Fitting a minibinder to a ChrR family anti-sigma-E factor

How do you cover a greasy patch of protein while accommodating the charges around it? That is the problem posed by this site on the ChrR family anti-sigma-E factor from Geminicoccus, where leucines and aromatic rings lie among acidic side chains and an arginine. Nonpolar groups generally benefit from burial, while charged groups need water or a partner.

Target sequence: MSGAMDEMRHDLLLAHAAGRLPEPLALAVATHVALNRGARSQLLAYEALGGAFLEELDDVPPAPGSLEAVLARLDAPAPPAPVLHGLDQGVPAVLARHLPAPLDELPWVWRGPLSEYPLLTDIPGYDTRFFRLKAGWPVPKHTHEGTELTVVIRGAYRDNTGSYRRGDLALADASVDHRPWAERGEDCYCLAVTDAGRRLTDPILRLLNGVIRV

Starting binder, with 63 residues and two helices: MRMLIIMLKLAIYMLGGLVDKLIEYIEQGKDPKTIAAQAKRADTMYKMVVKLINKIEEEEKKQ

A model of the two together, with the target as the first chain:
């Protein structure tokens, strides 16, 4: 189990480094990287490898107009910096860009001990939600048919697969019957992405993992 | 061997991205020089993938 989880996390980081993740998965992975030093180090290594590959492609001319576009941006006045909410509450900047208010003031949809705020609702095939789990309470299982990727932002929760705290990444597929239980002390805030029957990693790479053995 | 597998996985992801961009350029009707340049980038990455596969096979034979 831990070996399969580690392989999935590496594959997600590789796909992220290559720019191949759909936006909801890219947000979850970027959030994980922002809160997890090991993940950040691994991503930087993969990005350095990607840069080496791109240098092998340097004989391809840039797209037409790219220099003109860069020069135009250098002459343009800087846009105002966006106001980011939640940074002082432990929300990393990459996620805060999607939040209209501090955590206490978000327009949460209340579901008893679970509160949720949907994100990226215009992207088909994925269900992305920011969750608040009431400290000390179990969360009712909400329905999903695919795989769920969860990043803990604050607090902690546990279920039958493990204990997860700030910066941890959890993976649950349809075969995992779990009920997260928020630990005492503070509410657990997490970002969850569920695919609506899609795979979290590239199908070609999953096939190759089954064929290529070390 | 583990580093070679990681490099292969990354190269395959990058190849997929280059091919997707090529298809996008064709669908957008980009000029033939832009399409040809992107096709060359994809071909170069494909050759890197093949080299990595061959290197992995060589390393397996040393076991």
């Amino acid at each position: 189990m831990s070996g399969a989880m580690d392989e999935m996390r590496h594959d997600l980081l590789l796909a992220h480094a290559a720019g191949r993740l759909p936006e909801p998965l890219a947000l979850a992975v970027a959030t994980h990287v922002a809160l997890n030093r090991g993940a950040r180090s691994q991503l930087l290594a993969y990005e350095a490898l990607g840069g080496a590959f791109l240098e092998e492609l340097d004989d391809v001319p840039p797209a037409p107009g790219s220099l003109e576009a860069v020069l135009a941006r250098l002459d343009a006045p800087a846009p105002p910096a966006p106001v980011l909410h939640g940074l002082d509450q432990g929300v990393p900047a990459v996620l805060a860009r999607h939040l209209p208010a501090p955590l206490d003031e978000l327009p949460w949809v209340w579901r008893g001990p679970l509160s949720e705020y949907p994100l990226l609702t215009d992207i088909p095939g994925y269900d992305t939600r920011f969750f608040r789990l009431k400290a000390g309470w179990p969360v009712p299982k909400h329905t999903h048919e695919g795989t769920e990727l969860t990043v803990v932002i604050r607090g902690a929760y546990r279920d039958n697969t493990g204990s997860y705290r700030r910066g941890d990444l959890a993976l649950a597929d349809a075969s995992v019957d779990h009920r997260p239980w928020a630990e005492r002390g503070e509410d657990c805030y997490c970002l969850a992405v569920t695919d609506a029957g899609r795979r979290l990693t590239d199908p070609i790479l999953r096939l190759l993992n089954g064929v290529i053995r070390v | 061997m583990r580093m070679l597998i990681i490099m292969l996985k990354l190269a395959i992801y990058m190849l997929g991205g280059l091919v997707d961009k090529l298809i996008e350029y064709i669908e957008q009707g980009k000029d033939p020089k832009t399409i040809a340049a992107q096709a060359k980038r994809a071909d170069t990455m494909y050759k890197m993938v093949v080299k990595l596969i061959n290197k992995i096979e060589e390393e397996e034979k040393k076991q």

All structures and effects on binding here are computed, not measured. Each mutant is made from the running best and compared with it.

1. What do A11Q and T34I do? In the binder's first helix, Ala11 rests against target Phe53, while Thr34 in the second grazes target Pro64. Result: predicted affinity is higher, and this mutant becomes the running best. Gln11 still meets Phe53, and Ile34 has no steady target contact at this stage. The longer glutamine may cover the ring better, but either replacement could be responsible.

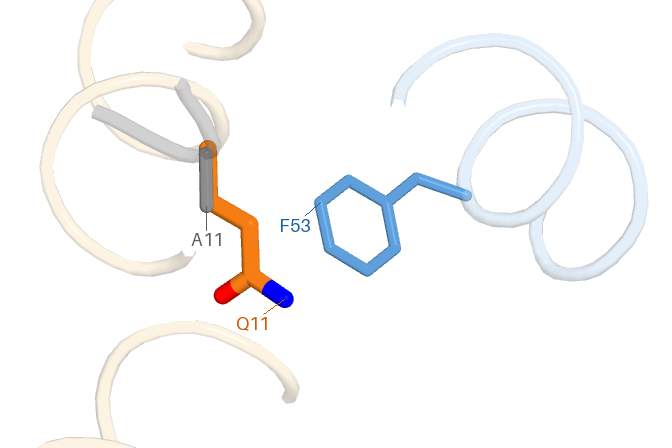
A11Q beside target Phe53, with the old side chain in gray, the new one in orange and the target in blue. Here and below, any dashes link polar atoms that lie close in one sampled model; some don't hold up in repeat predictions, and the text doesn't count them.

2. How does the binder respond to L18E and E60Q? Its Leu18, in the first helix, lies against target Leu57, and Glu60, late in the second, brushes target Ile212. Result: computed binding goes down, so neither is kept. Both new residues lack a lasting target contact. The likelier cost is trading a leucine pairing for a carboxylate that prefers water.

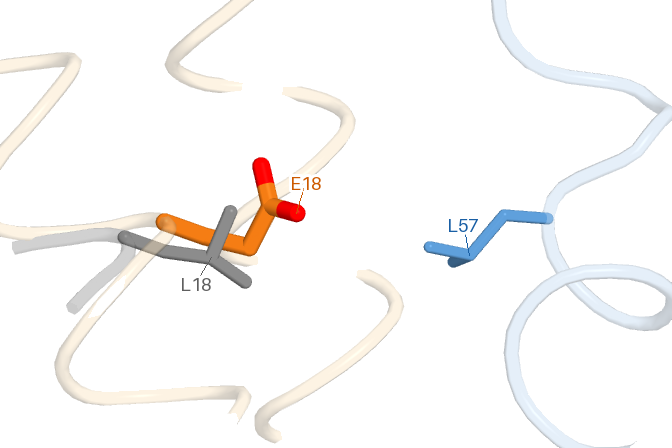
L18E shown with target Leu57.

3. What happens with L10R and I12A in the first helix? Binder Leu10 nestles among target Leu14, Leu49 and Phe53, and Ile12 touches target Leu208. Result: the pair is predicted to destabilize the complex greatly and is dropped. The mutant cannot be placed reliably, so its contacts are unknown. Arginine probably brings a charge into an oily pocket, while alanine offers less surface for packing.

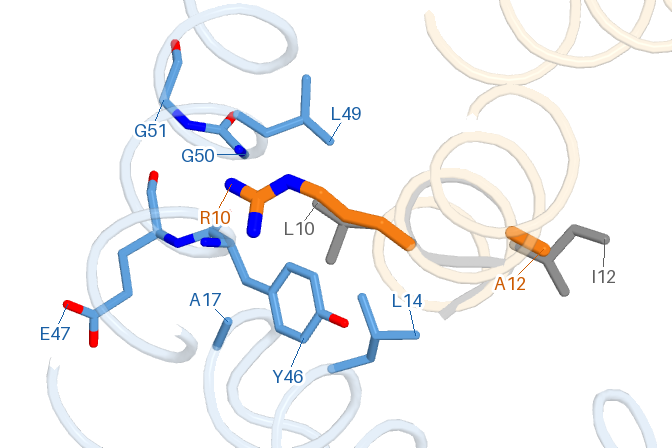
L10R and I12A overlaid on the earlier design's pose, near target Leu14, Tyr46, Leu49 and Gly50.

4. What about two tyrosines, L10Y and M14Y? Binder Leu10 occupies that same pocket, and Met14, a turn along, covers target Gly50, Phe53 and Leu54. Result: predicted affinity is far lower, and the running best stands. No trustworthy bound arrangement emerges. Rigid rings with polar tips may fit poorly where leucine and flexible methionine sit close to the target's helices.

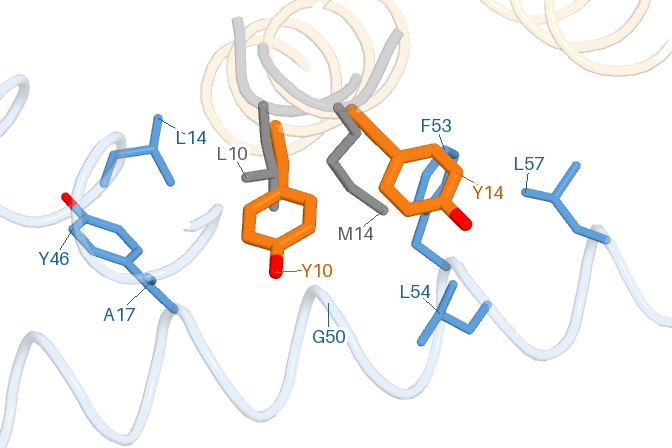
L10Y and M14Y among target Leu14, Tyr46, Gly50, Phe53 and Leu54.

5. Where do G16E and D43N lead? Binder Gly16, in the first helix, hydrogen-bonds through its backbone to target Arg20, while Asp43 in the second has no regular partner on the target. Result: computed binding goes up, and both replacements carry forward. Glu16 lies along Arg20 and forms a salt bridge with it, and binder Leu8 picks up target Leu208. The new charge pair plausibly outweighs repulsion from nearby target Asp202, though D43N may contribute.

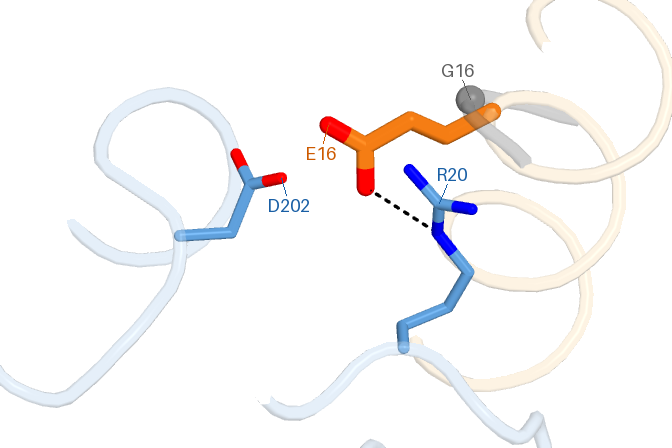
G16E with target Arg20 and Asp202.

6. What follows from M1E, R2K and E16I? At the binder's tip, Met1 makes no steady contact and Arg2 skims target His10, while Glu16 pairs with target Arg20. Result: predicted affinity is much lower, and the mutant is set aside. Glu1 and Lys2 do not engage the target, and binder Leu8 loses target Leu208. Ile16 still touches Arg20 but cannot form a salt bridge, suggesting that charge matters here beyond packing.

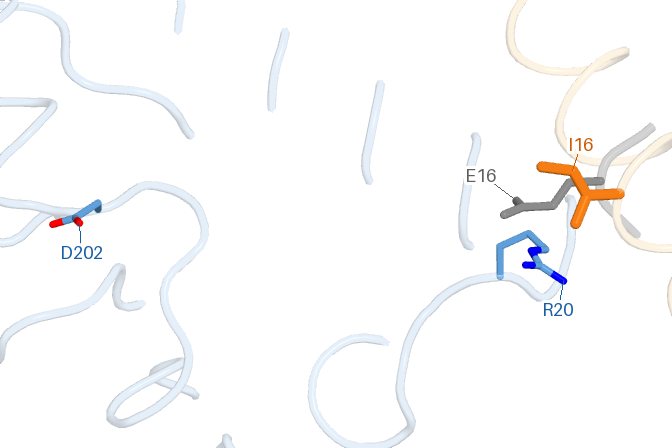
E16I with target Arg20 and Asp202.

7. How do Q11L and M45F compare? Binder Gln11 contacts target Phe53, and Met45, in the second helix, currently leans on target Leu57. Result: computed binding is essentially unchanged, so the running best stays. Leu11 keeps Phe53, and Phe45 reaches target Phe53, Leu54 and Leu57. However, binder Arg41 loses target Val60 and binder Met48 loses Phe53, so gains and losses may cancel.

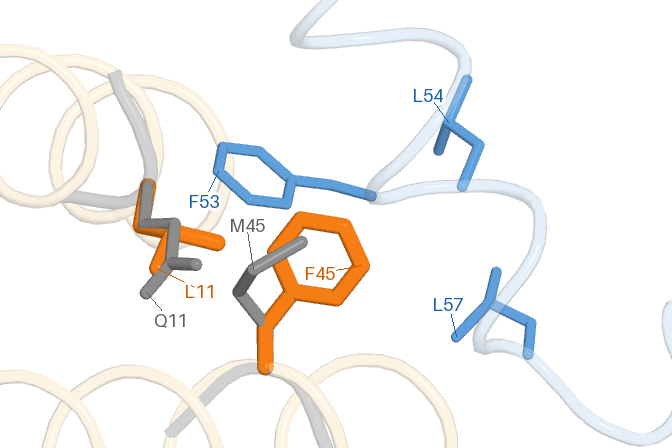
M45F and Q11L beside target Phe53, Leu54 and Leu57.

8. What is the effect of M7L, D20L and M48I? Binder Met7 touches target Leu49 and Phe53, Asp20 forms a salt bridge with target Arg20, and Met48 meets target Phe53 and Glu56. Result: the trio is predicted to destabilize the complex severely and is discarded. Its position on the target is uncertain. Leucine cannot replace the charge pair, and branched side chains may fit less easily than the methionines, but these costs cannot be separated.

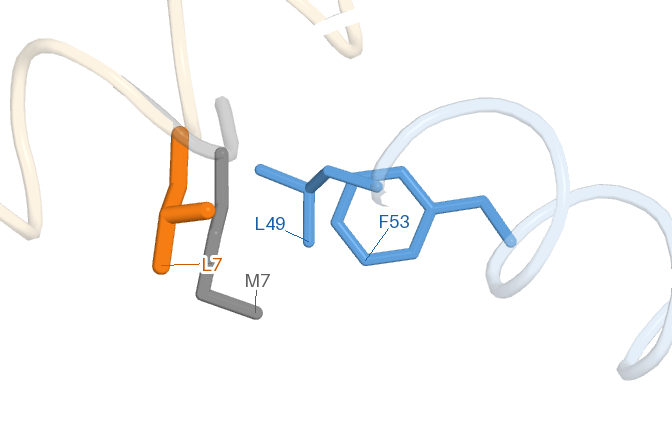
M7L beside target Leu49 and Phe53.

9. What do K9I and L18M bring to the first helix? Binder Lys9 forms salt bridges with target Glu7 and Asp11, lies against Leu14 and Leu205, and hydrogen-bonds to Asn209. Binder Leu18 now only grazes target Leu57. Result: computed binding drops steeply, and neither replacement survives. There is no dependable bound structure to inspect. Losing lysine is the likelier cause, since isoleucine offers the two acids no countercharge.

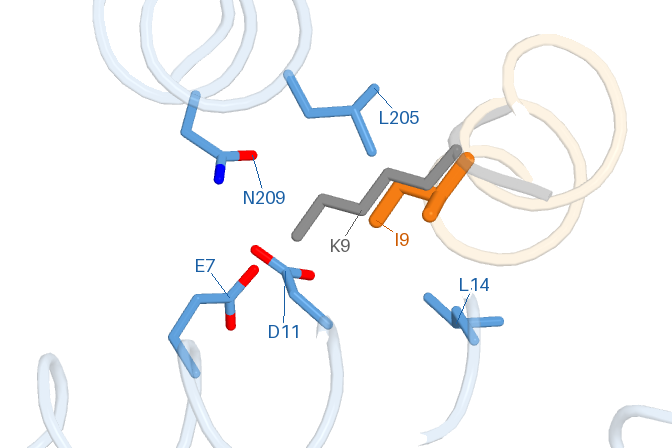
K9I overlaid on the earlier design's pose, with target Glu7, Asp11, Leu14, Leu205 and Asn209.

10. How do M7N and Y13F fare? Binder Met7 sits on target Leu49 and Phe53, while Tyr13, also in the first helix, spans target Leu14, Ala15, Ala18, Arg20, Asp202 and Leu205. Result: predicted affinity is lower, leaving the running best in place. Both new residues keep the same neighbors, so the contacts do not explain the decline. Asparagine may be too polar for its surroundings, or the tyrosine hydroxyl may matter.

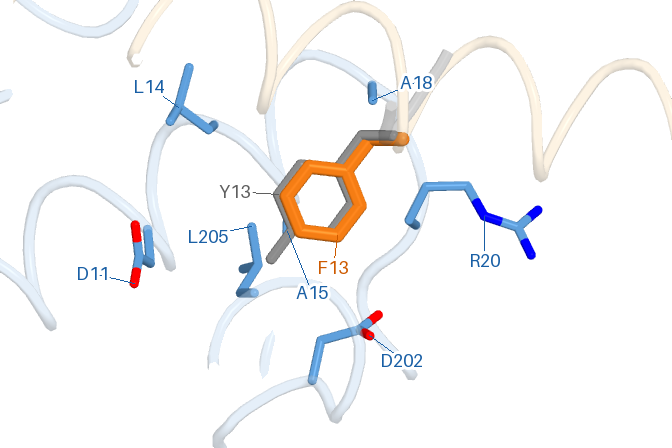
Y13F among target Leu14, Ala15, Ala18, Arg20, Asp202 and Leu205.

11. What comes of K40N, K47Q and E57K in the second helix? Binder Lys40 lightly touches target Asp58, and the other two have no persistent target contact. Result: the set is predicted to stabilize the complex and joins the running best. Asn40 hydrogen-bonds to Asp58, while Gln47 and Lys57 remain unengaged. Binder Arg41 now lies against Asp58 and bonds to its backbone, and Leu18 regains target Leu57. Target Asp202 loses its contact with binder Tyr13 and its unfavorable closeness to Glu16. A better fit along the Asp58 loop could explain the gain.

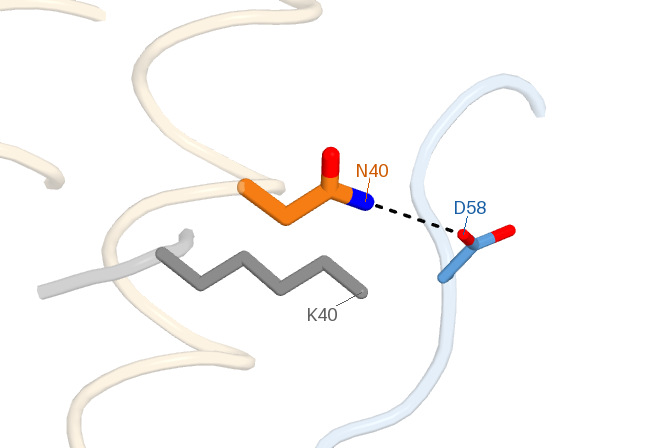
K40N beside target Asp58.

12. What if Q11L comes with K30A and L52T? Binder Gln11 touches target Phe53, whereas Lys30 in the connecting loop and Leu52 in the second helix have no steady hold on the target. Result: computed binding goes up, and all three are kept. Leu11 stays on Phe53, and Ala30 and Thr52 find no target partner. Elsewhere, binder Ile12 gains target Ile204 and Met45 gains Phe53. The nonpolar face may settle better, but Q11L brought no gain alongside M45F, so it cannot take sole credit.

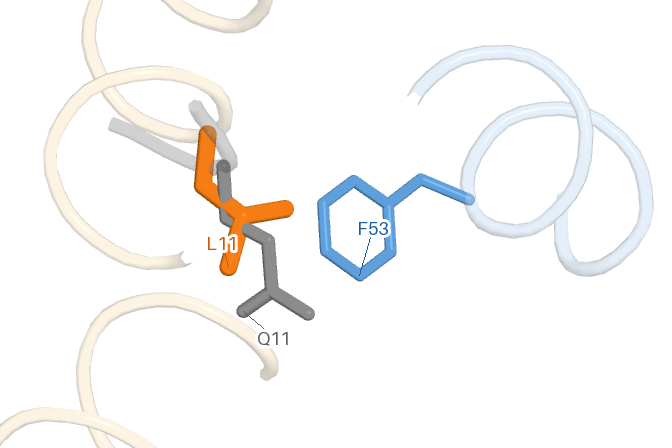
Q11L beside target Phe53.

13. How do M7E, Q38L and E60P play out? Binder Met7 contacts target Leu49 and Phe53, Gln38 skims target Val60, and Glu60 brushes target Ile212 and Val214. Result: predicted affinity holds about level, and the mutant is not adopted. Glu7 keeps methionine's neighbors, Leu38 settles on Val60, and Pro60 has no steady contact. Binder Glu16 gains target Leu207, but Ile5 loses target Ile212, and Leu8 and Lys9 lose target Leu208. These shifts may offset one another.

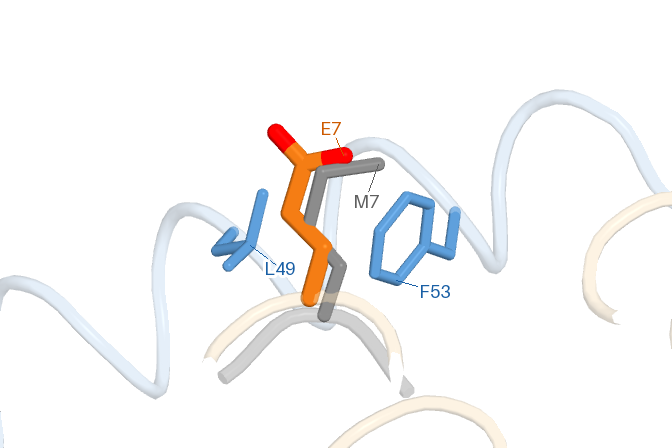
M7E beside target Leu49 and Phe53.

14. What changes with I6M, E16A and D31E? Binder Ile6 rests on target Tyr46, Glu16 pairs with target Arg20 and touches Ile204, and loop residue Asp31 grazes target Pro64. Result: computed binding falls sharply, so the running best is retained. Met6 reaches target Leu14 as well as Tyr46, and Glu31 lies against Pro64, but Ala16 hardly reaches Arg20. Binder Met7 also loses target Leu49, and Ile12 loses Ile204. As with E16I, the missing salt bridge is a reasonable suspect.

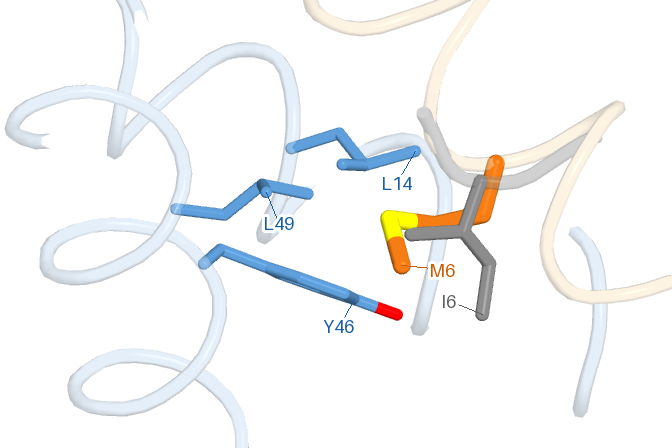
I6M with target Leu14, Tyr46 and Leu49.

15. What do K9V and D20N do? Binder Lys9 pairs with target Glu7 and Asp11 and touches Leu14 and Leu208, while binder Asp20 pairs with target Arg20. Result: predicted affinity is far lower, and both are rejected. Val9 retains only Leu14, and Asn20 just brushes Arg20. Binder Leu8, Leu18 and Met45 lose target Leu208, Leu57 and Phe53, respectively. Removing salt bridges at two places probably loosens the wider interface.

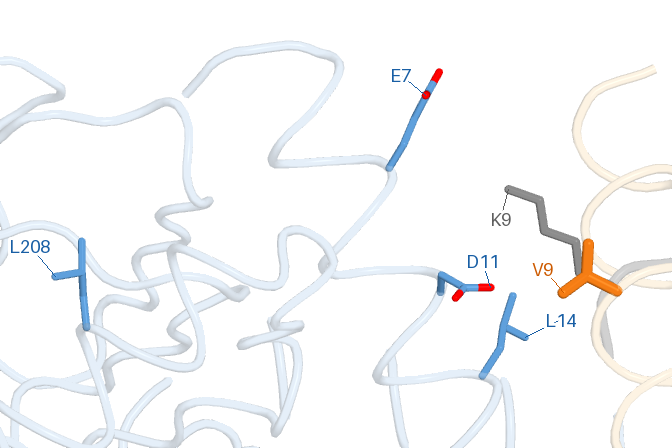
K9V with target Glu7, Asp11, Leu14 and Leu208.

The overall best is mutant 12, with a confidently modelled interface and far higher predicted affinity than the start. It carries A11L (by way of glutamine), G16E, K30A, T34I, K40N, D43N, K47Q, L52T and E57K.

Final sequence: MRMLIIMLKLLIYMLEGLVDKLIEYIEQGADPKIIAAQANRANTMYQMVVKTINKIKEEEKKQ

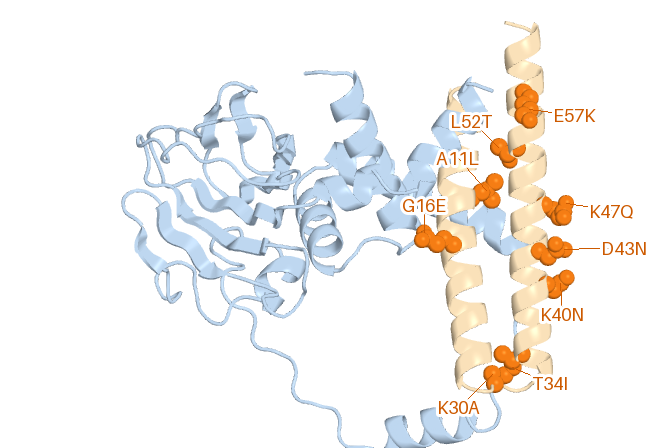
The final complex, with the target pale blue, the binder pale orange and side chains that differ from the start as orange spheres.

What does this target want? Every mutant combines replacements, so lessons about single positions are inferences. The predictions favor a nonpolar face around target Phe53, supplied by binder Met7, Leu10, Leu11, Met14, Met45 and Met48. Binder Tyr13 covers target Leu14, Ala15 and Ala18, Leu18 meets target Leu57, and Arg41 holds the target loop at Asp58 and Val60. Positions 7 and 45 show some latitude, accepting glutamate and phenylalanine in the combinations tried.

Around that face, the predictions favor matched charges: lysine at binder position 9 for target Glu7 and Asp11, and acids at 16 and 20 for target Arg20. They argue against removing those charges, putting arginine at 10 or glutamate at 18, and crowding positions 10 and 14 with tyrosines.